User: The site on ribonuclease VapC3 is a largely helical surface where aromatic and aliphatic side chains lie among many glutamates. How can a minibinder cover the greasy parts while accommodating those charges?

Target sequence: MVKNIIIDASVIVKWFIDENDSDKAEIIKEQFINEKINIIIPALLNFEVLSALKYSKLFNLEELNSVGESIENYGFNIIMIRDEIREKMIEFAINHDISIYDASYLALAEKFKTQLITADEKIIKKLPKNLKLLILNLKNYNKD

Starting binder: MTPEELRQLRREALAEIRMLRVAIRRLLRAKADAGDDDDDVLDEDGYTLEELRAMKRRAIRRADELFRAWRRR

Advisor: The starting binder faces the site with two helices, mixing hydrophobic residues with arginines. Every structure and outcome here is computed, and none is confirmed by experiment. Each round makes replacements in the template, meaning the best binder so far, and is judged against it.

User: The first round puts tyrosine in place of Arg21, which sits in the binder's first helix and rests against target Asn73. Does predicted binding go down?

Advisor: Yes, it goes down, so Arg21 stays. No reliable bound arrangement emerges, which leaves no new contacts to read. A rigid ring may fit this spot poorly.

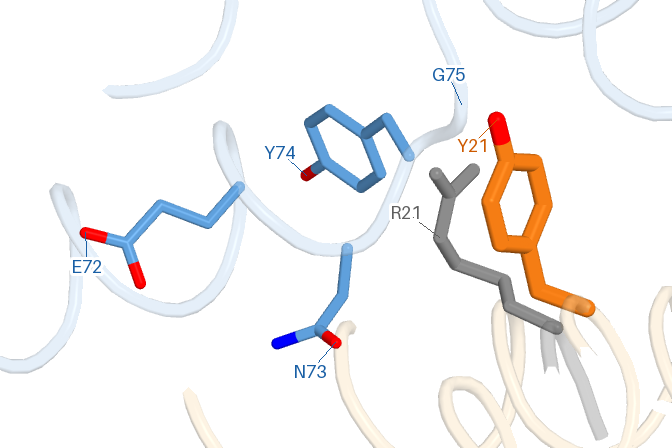
Tyrosine (orange) in place of Arg21 (gray), with target Asn73, Tyr74 and Gly75 in blue. Dashes in these pictures mark polar contacts in a single prediction; the text counts only contacts that most of the models share.

User: Next come glycine in place of Arg10, tyrosine in place of Lys56 and valine in place of Phe67. Arg10, in the first helix, hydrogen-bonds to target Ser66 and Ser70. In the second, Lys56 grazes target Tyr74, and Phe67 lies against target Phe16, Phe59 and Val67. Is this a predicted improvement?

Advisor: No, a step backward, and the template stands. The binder cannot be placed with confidence. Lost hydrogen bonds and reduced hydrophobic bulk are plausible causes, but the replacements cannot be separated.

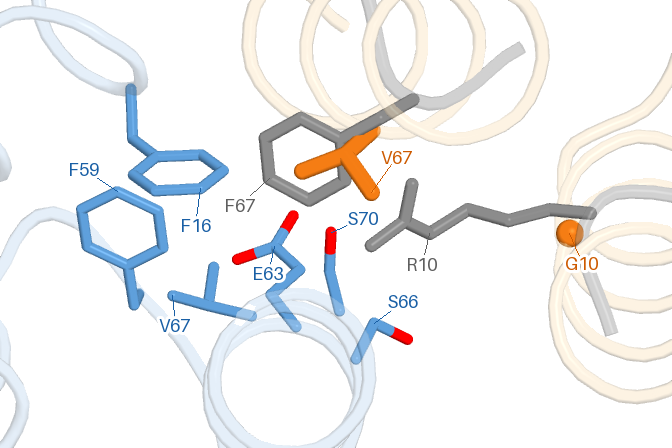
Valine in place of Phe67 and glycine in place of Arg10, with target Phe16, Phe59, Ser66 and Ser70.

User: Arg7, in the first helix, leans on target Glu62 and forms a salt bridge with it. Which direction does binding move with leucine in its place?

Advisor: Nowhere; the prediction stays about flat, and Arg7 remains. Leucine still touches target Glu62, and binder Arg10 settles against target Ser66. That salt bridge seems dispensable.

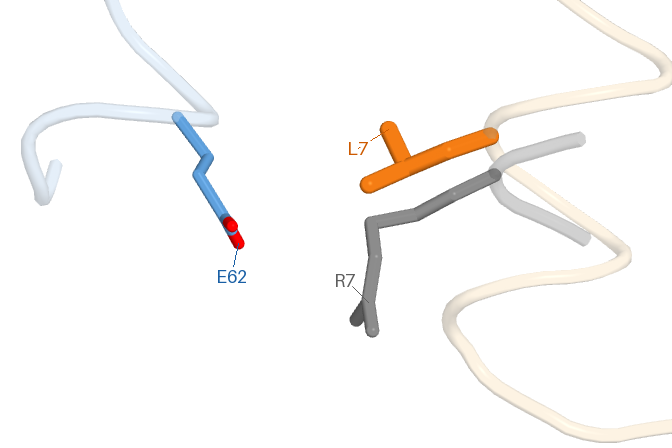
Leucine in place of Arg7, with target Glu62.

User: In the second helix, take tyrosine in place of Phe67, glutamate in place of Arg68 and tyrosine in place of Trp70. Phe67 covers the patch around target Phe16, Arg68 pairs with target Glu26 near Lys29, and Trp70 lies across target Glu62, Glu63 and Ser66. Would this tighten or loosen the grip?

Advisor: Loosen it, by prediction, so none is kept. With no dependable model of the complex, contacts cannot explain why. One possibility is that a hydroxyl at position 67 is costly to bury.

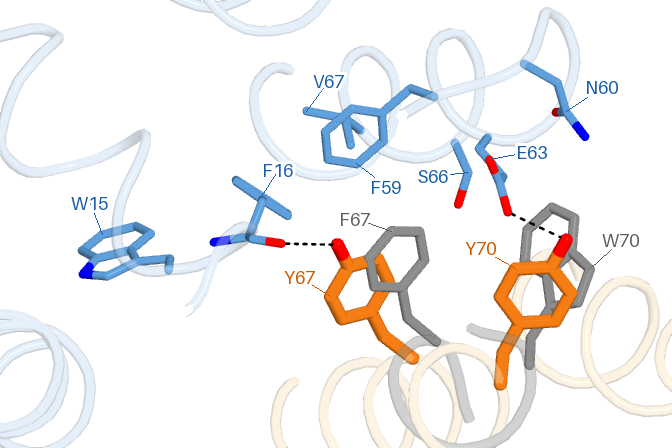
Tyrosines in place of Phe67 and Trp70, with target Phe16, Phe59, Glu63 and Ser66.

User: Ile60, in the second helix, touches target Ile33 and Tyr74. With phenylalanine in its place, does binding go down?

Advisor: No, predicted binding rises sharply, and this becomes the template. Phe60 keeps those partners and reaches target Phe32. Binder Arg11 gains a salt bridge to target Glu69, while binder Asp64 loses its hydrogen bond to target Tyr74. This hydrophobic patch may prefer a side chain that branches farther from the backbone than isoleucine does.

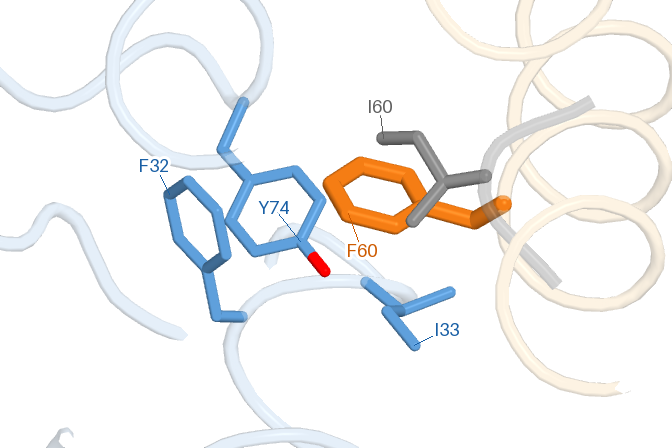
Phenylalanine in place of Ile60, with target Phe32, Ile33 and Tyr74.

User: Now take isoleucine in place of Phe60 and methionine in place of Trp70. Phe60 meets target Phe32, Ile33 and Tyr74, and Trp70 meets target Glu62, Glu63 and Ser66. Is that expected to improve on the template?

Advisor: No, it is a large step backward and is dropped. Ile60 misses target Phe32, Met70 only skims target Glu63 and Ser66, and binder Arg11 loses its salt bridge. Undoing the previous gain probably accounts for much of this.

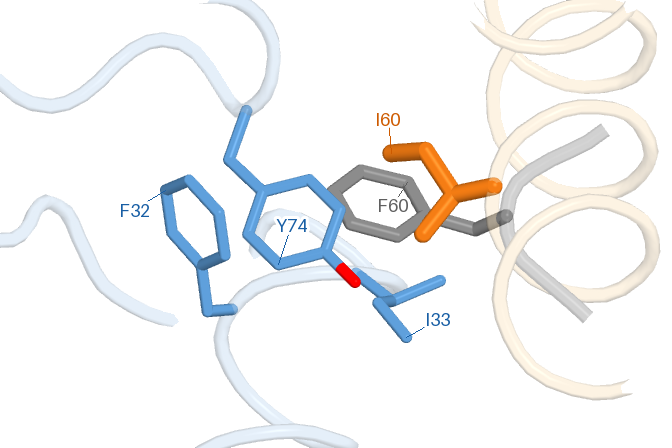
Isoleucine in place of Phe60, with target Phe32, Ile33 and Tyr74.

User: In the first helix, Glu4 has no lasting target contact, and Arg10 hydrogen-bonds to target Ser66 and Ser70. Which way does binding move with arginine in place of Glu4 and glutamine in place of Arg10?

Advisor: Upward, in the prediction, and both enter the template. Arg4 also lacks a steady partner, while Gln10 bonds to target Ser66. Binder Arg7 and Phe67 now touch that serine too, and Arg7 gains a salt bridge to target Glu69. Glutamine may leave its neighbours more room, or Arg4 may suit the acidic surface from a distance.

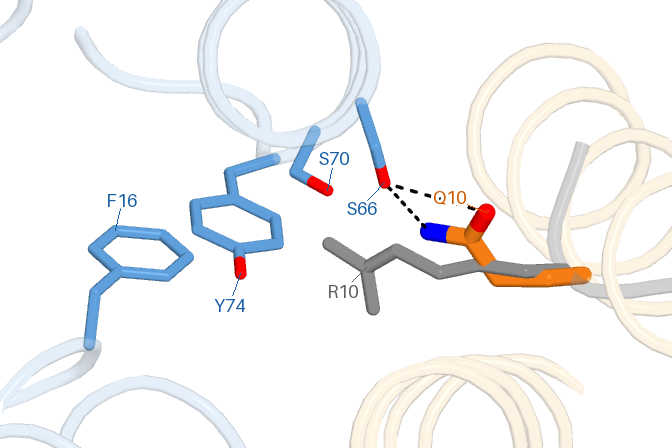
Glutamine in place of Arg10, with target Ser66 and Ser70.

User: Consider tyrosine in place of Arg11, asparagine in place of Ile17 and glutamate in place of Leu28, all in the first helix. Arg11 pairs with target Glu69, Ile17 brushes target Asn73, and Leu28 has no steady partner. Tighter or looser?

Advisor: Much looser, as modelled, so the template is unchanged. Tyr11 hardly reaches target Glu69, Asn17 grazes target Asn73 and Tyr74, and Glu28 makes no lasting contact. The lost salt bridge is a suspect, though not isolated here.

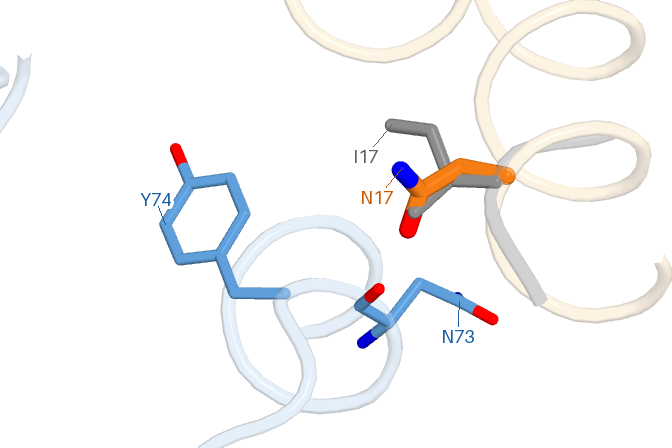
Asparagine in place of Ile17, with target Asn73 and Tyr74.

User: With only tyrosine in place of Arg11, the partner of target Glu69, does predicted binding fall?

Advisor: Yes, it falls, and Arg11 stays. The ring lies against target Glu69 but cannot pair with its charge, which probably explains the loss. The drop is smaller than in the previous round, suggesting that the other replacements there add some harm.

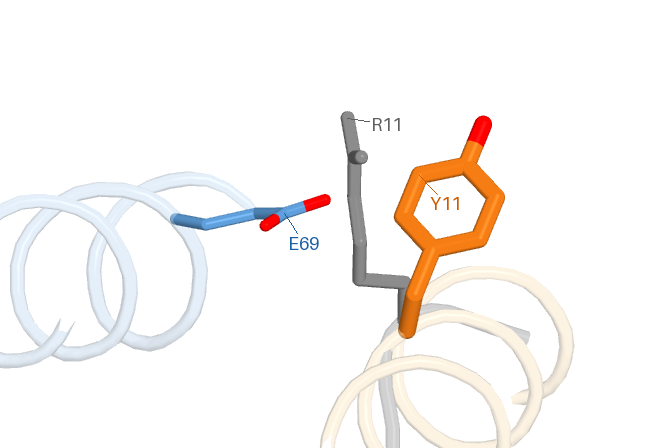
Tyrosine in place of Arg11, with target Glu69.

User: What about asparagine in place of Ile17 with methionine in place of Trp70? Ile17 brushes target Asn73, and Trp70 covers target Glu62, Glu63 and Ser66. Is an improvement predicted?

Advisor: No, the result is roughly equal, and neither is adopted. Both new side chains touch the target only lightly, while binder Arg11 adds packing against target Glu69. Neither old residue seems essential, unless opposing effects cancel.

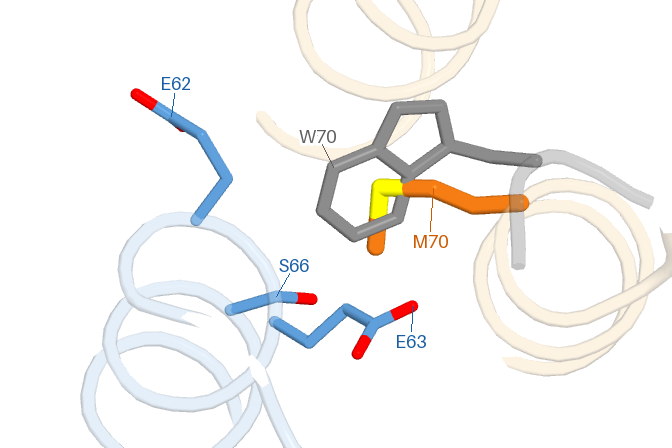
Methionine in place of Trp70, with target Glu62, Glu63 and Ser66.

User: In the second helix, Lys56 forms a salt bridge with target Glu35, and Asp64 with target Lys29. Where does binding go with arginine in place of Lys56 and histidine in place of Asp64?

Advisor: Downward, as computed, so both are set aside. Arg56 hydrogen-bonds to the backbone of target Tyr74, and His64 touches and hydrogen-bonds to target Lys29. Binder Arg21 loses its bond to the backbone of target Asn73. The new contacts apparently do not make up for those lost.

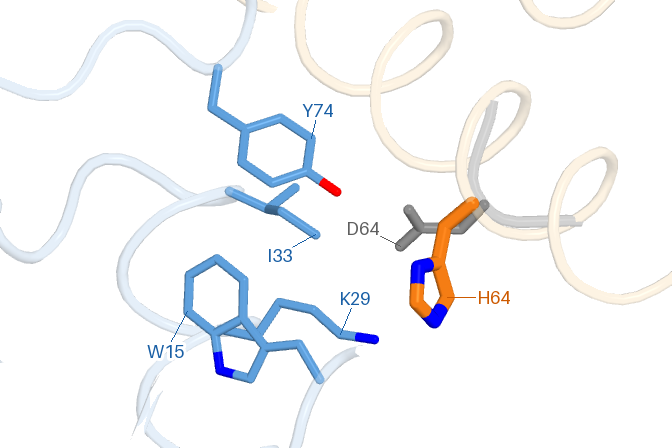
Histidine in place of Asp64, with target Lys29, Ile33 and Tyr74.

User: Arg61, in the second helix, pairs with target Glu30 and contacts target Ile33 and Asn34. Phe67 sits against target Phe16, Ser66 and Val67. Would leucine in place of Arg61 and arginine in place of Phe67 tighten or loosen the grip?

Advisor: Loosen it greatly, the prediction says, and the template holds. Leu61 finds no stable partner. Arg67 still touches target Phe16 but brings positive charge near target Lys29. Both the lost salt bridge and a charge on the hydrophobic patch could contribute.

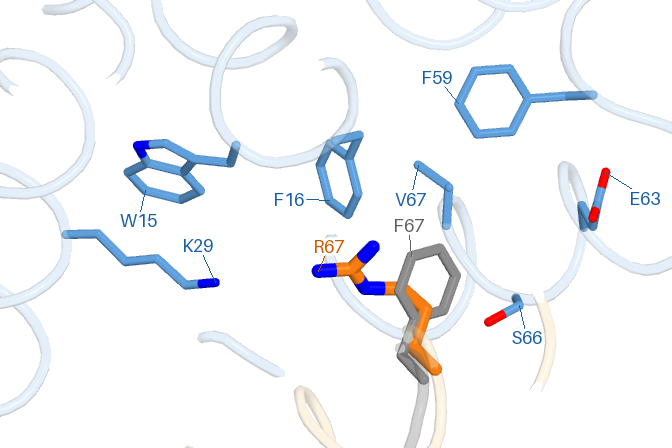
Arginine in place of Phe67, with target Phe16, Lys29, Ser66 and Val67.

User: Next are serine in place of Pro3, aspartate in place of Met19 and methionine in place of Trp70. The first two, in the first helix, lack steady target contacts, while Trp70 spans target Glu62, Glu63 and Ser66. Does binding go down?

Advisor: No, it is predicted to go up, and all three join the template. Met70 rests on target Glu63, and binder Arg11 packs against target Glu69. Ser3 and Asp19 have no steady partners. The contacts do not clearly explain the gain, and no single replacement can take the credit.

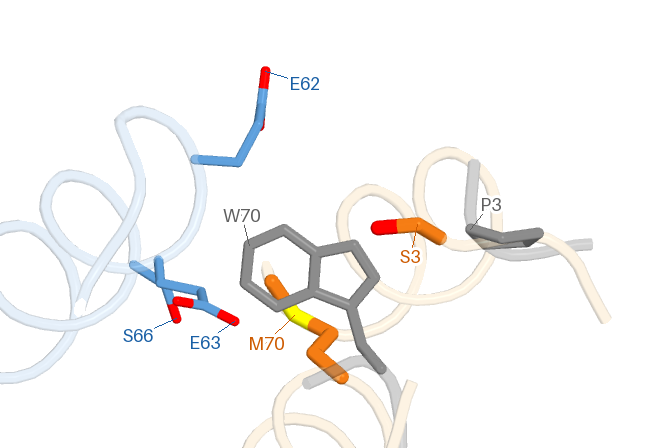
Methionine in place of Trp70 and serine in place of Pro3, with target Glu62, Glu63 and Ser66.

User: Arg21 now hydrogen-bonds to the backbone of target Asn73 and touches target Gly75, while Phe60 covers target Phe32, Ile33 and Tyr74. Is isoleucine in place of each a predicted improvement?

Advisor: No, a long step backward, and neither is retained. Ile21 only skims the target, its side chain unable to hydrogen-bond, and Ile60 loses target Phe32. Isoleucine already compares poorly at position 60, so the share due to position 21 is uncertain.

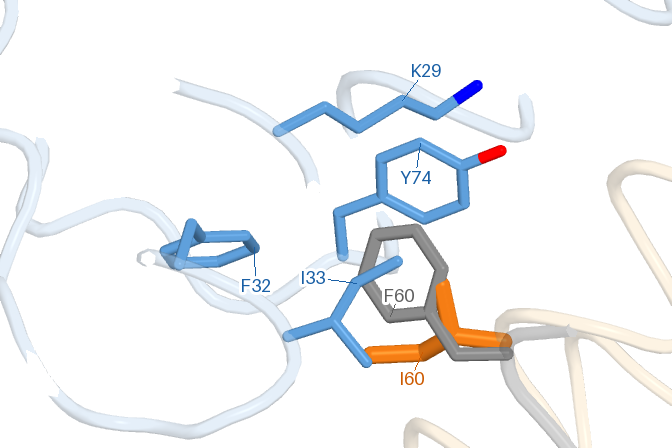
Isoleucine in place of Phe60, with target Lys29, Phe32, Ile33 and Tyr74.

User: Take valine in place of Gln10, phenylalanine in place of Arg68 and leucine in place of Arg71. Gln10 bonds to target Ser66 and Ser70, and Arg68 lies near target Lys29. Arg71, in the second helix, pairs with target Glu63, touches target Phe59 and bonds to the backbone of target Leu58. Which direction does binding move?

Advisor: Steeply downward in the prediction, leaving the template as it is. Val10 just grazes target Ser66, Phe68 meets target Phe16, and Leu71 still lies against target Phe59 and Glu63. Hydrophobic contact seems a poor exchange for the lost polar bonds, though the individual costs are unknown.

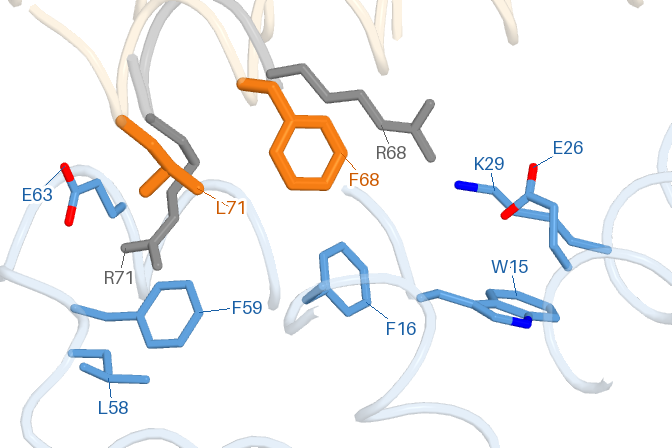
Leucine in place of Arg71 and phenylalanine in place of Arg68, with target Phe16, Leu58, Phe59 and Glu63.

User: Would asparagine in place of Arg21, which contacts target Gly75 and the backbone of target Asn73, tighten or loosen the grip?

Advisor: Likely neither, as modelled, so Arg21 stays. Asn21 hydrogen-bonds to the backbone of target Asn73 and Tyr74. Reaching that backbone with a polar group may matter more than carrying a charge.

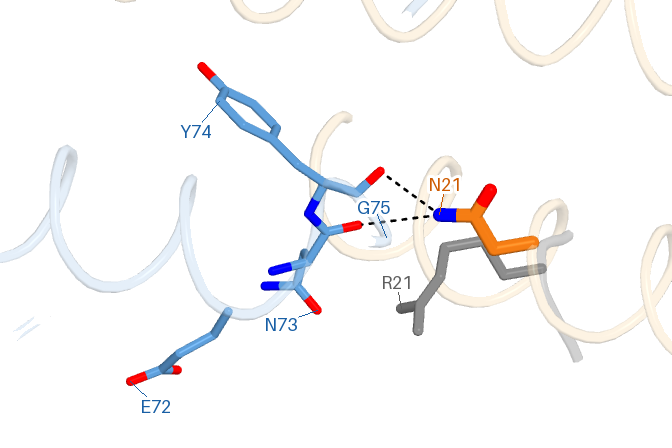
Asparagine in place of Arg21, with target Asn73, Tyr74 and Gly75.

User: Asp64 has its salt bridge to target Lys29. With asparagine in its place, does predicted binding decline?

Advisor: No, it stays about level, and Asp64 is kept. Asn64 hydrogen-bonds to the same lysine, so a neutral acceptor of similar size appears sufficient.

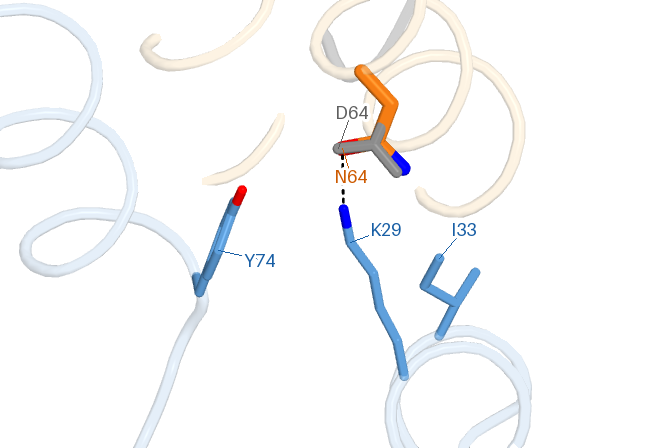
Asparagine in place of Asp64, with target Lys29, Ile33 and Tyr74.

User: Phe60 lies against target Phe32, Ile33 and Tyr74. Is leucine in its place expected to improve on the template?

Advisor: No, it is roughly equal, so Phe60 remains. Leu60 touches target Ile33 and Tyr74 without reaching Phe32. Among other shifts, binder Leu14 meets target Tyr74, and binder Arg57 pairs with target Glu35. An aromatic ring thus seems optional. Since leucine and isoleucine are the same size, shape is probably what separates them.

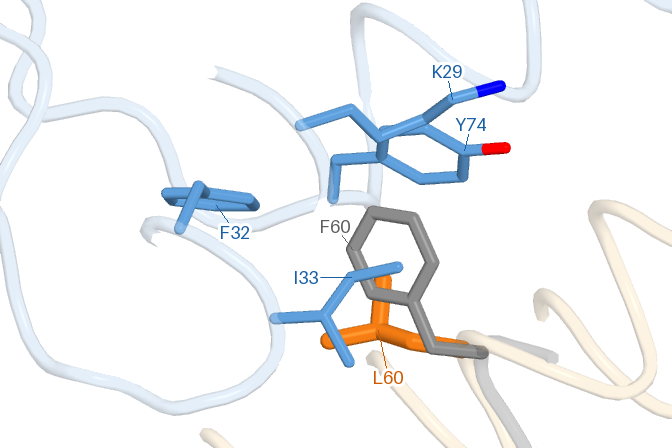
Leucine in place of Phe60, with target Phe32, Ile33 and Tyr74.

User: Which design comes out best overall?

Advisor: The current template, which is predicted to bind far better than the start. It carries serine in place of Pro3, arginine in place of Glu4, glutamine in place of Arg10, aspartate in place of Met19, phenylalanine in place of Ile60 and methionine in place of Trp70. Its interface is modelled with confidence.

Final binder: MTSRELRQLQREALAEIRDLRVAIRRLLRAKADAGDDDDDVLDEDGYTLEELRAMKRRAFRRADELFRAMRRR

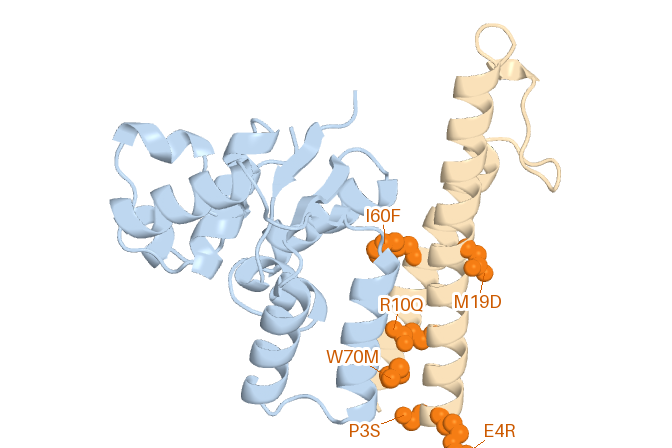
The whole final complex, with the target pale blue, the binder pale orange and side chains that differ from the start as orange spheres.

User: What does this target want from a binder?

Advisor: The predictions favor hydrophobic anchors on the second helix, bordered by polar contacts. The clearest preference is for phenylalanine or leucine at binder position 60, against target Ile33 and Tyr74. Binder Phe67 covers target Phe16 and Val67, and every variant replacing it fares worse, although always with other replacements present.

Around these anchors, the favored design offers positive side chains to the glutamates: binder Arg11 to target Glu69, Arg53 and Lys56 to target Glu35, Arg61 to target Glu30, and Arg71 to target Glu63. Of these, only Arg11 is tested alone. Hydrogen-bonding groups appear to suit binder position 10 (glutamine), position 21 (arginine or asparagine) and position 64 (aspartate or asparagine). Position 7 tolerates leucine, and position 70 accepts methionine.

The predictions argue against isoleucine at binder position 60 and tyrosine at 11 or 21. Less certainly, because the replacements come in groups, they disfavor a small or polar residue at 67 and the loss of polar side chains at 10, 61 and 71.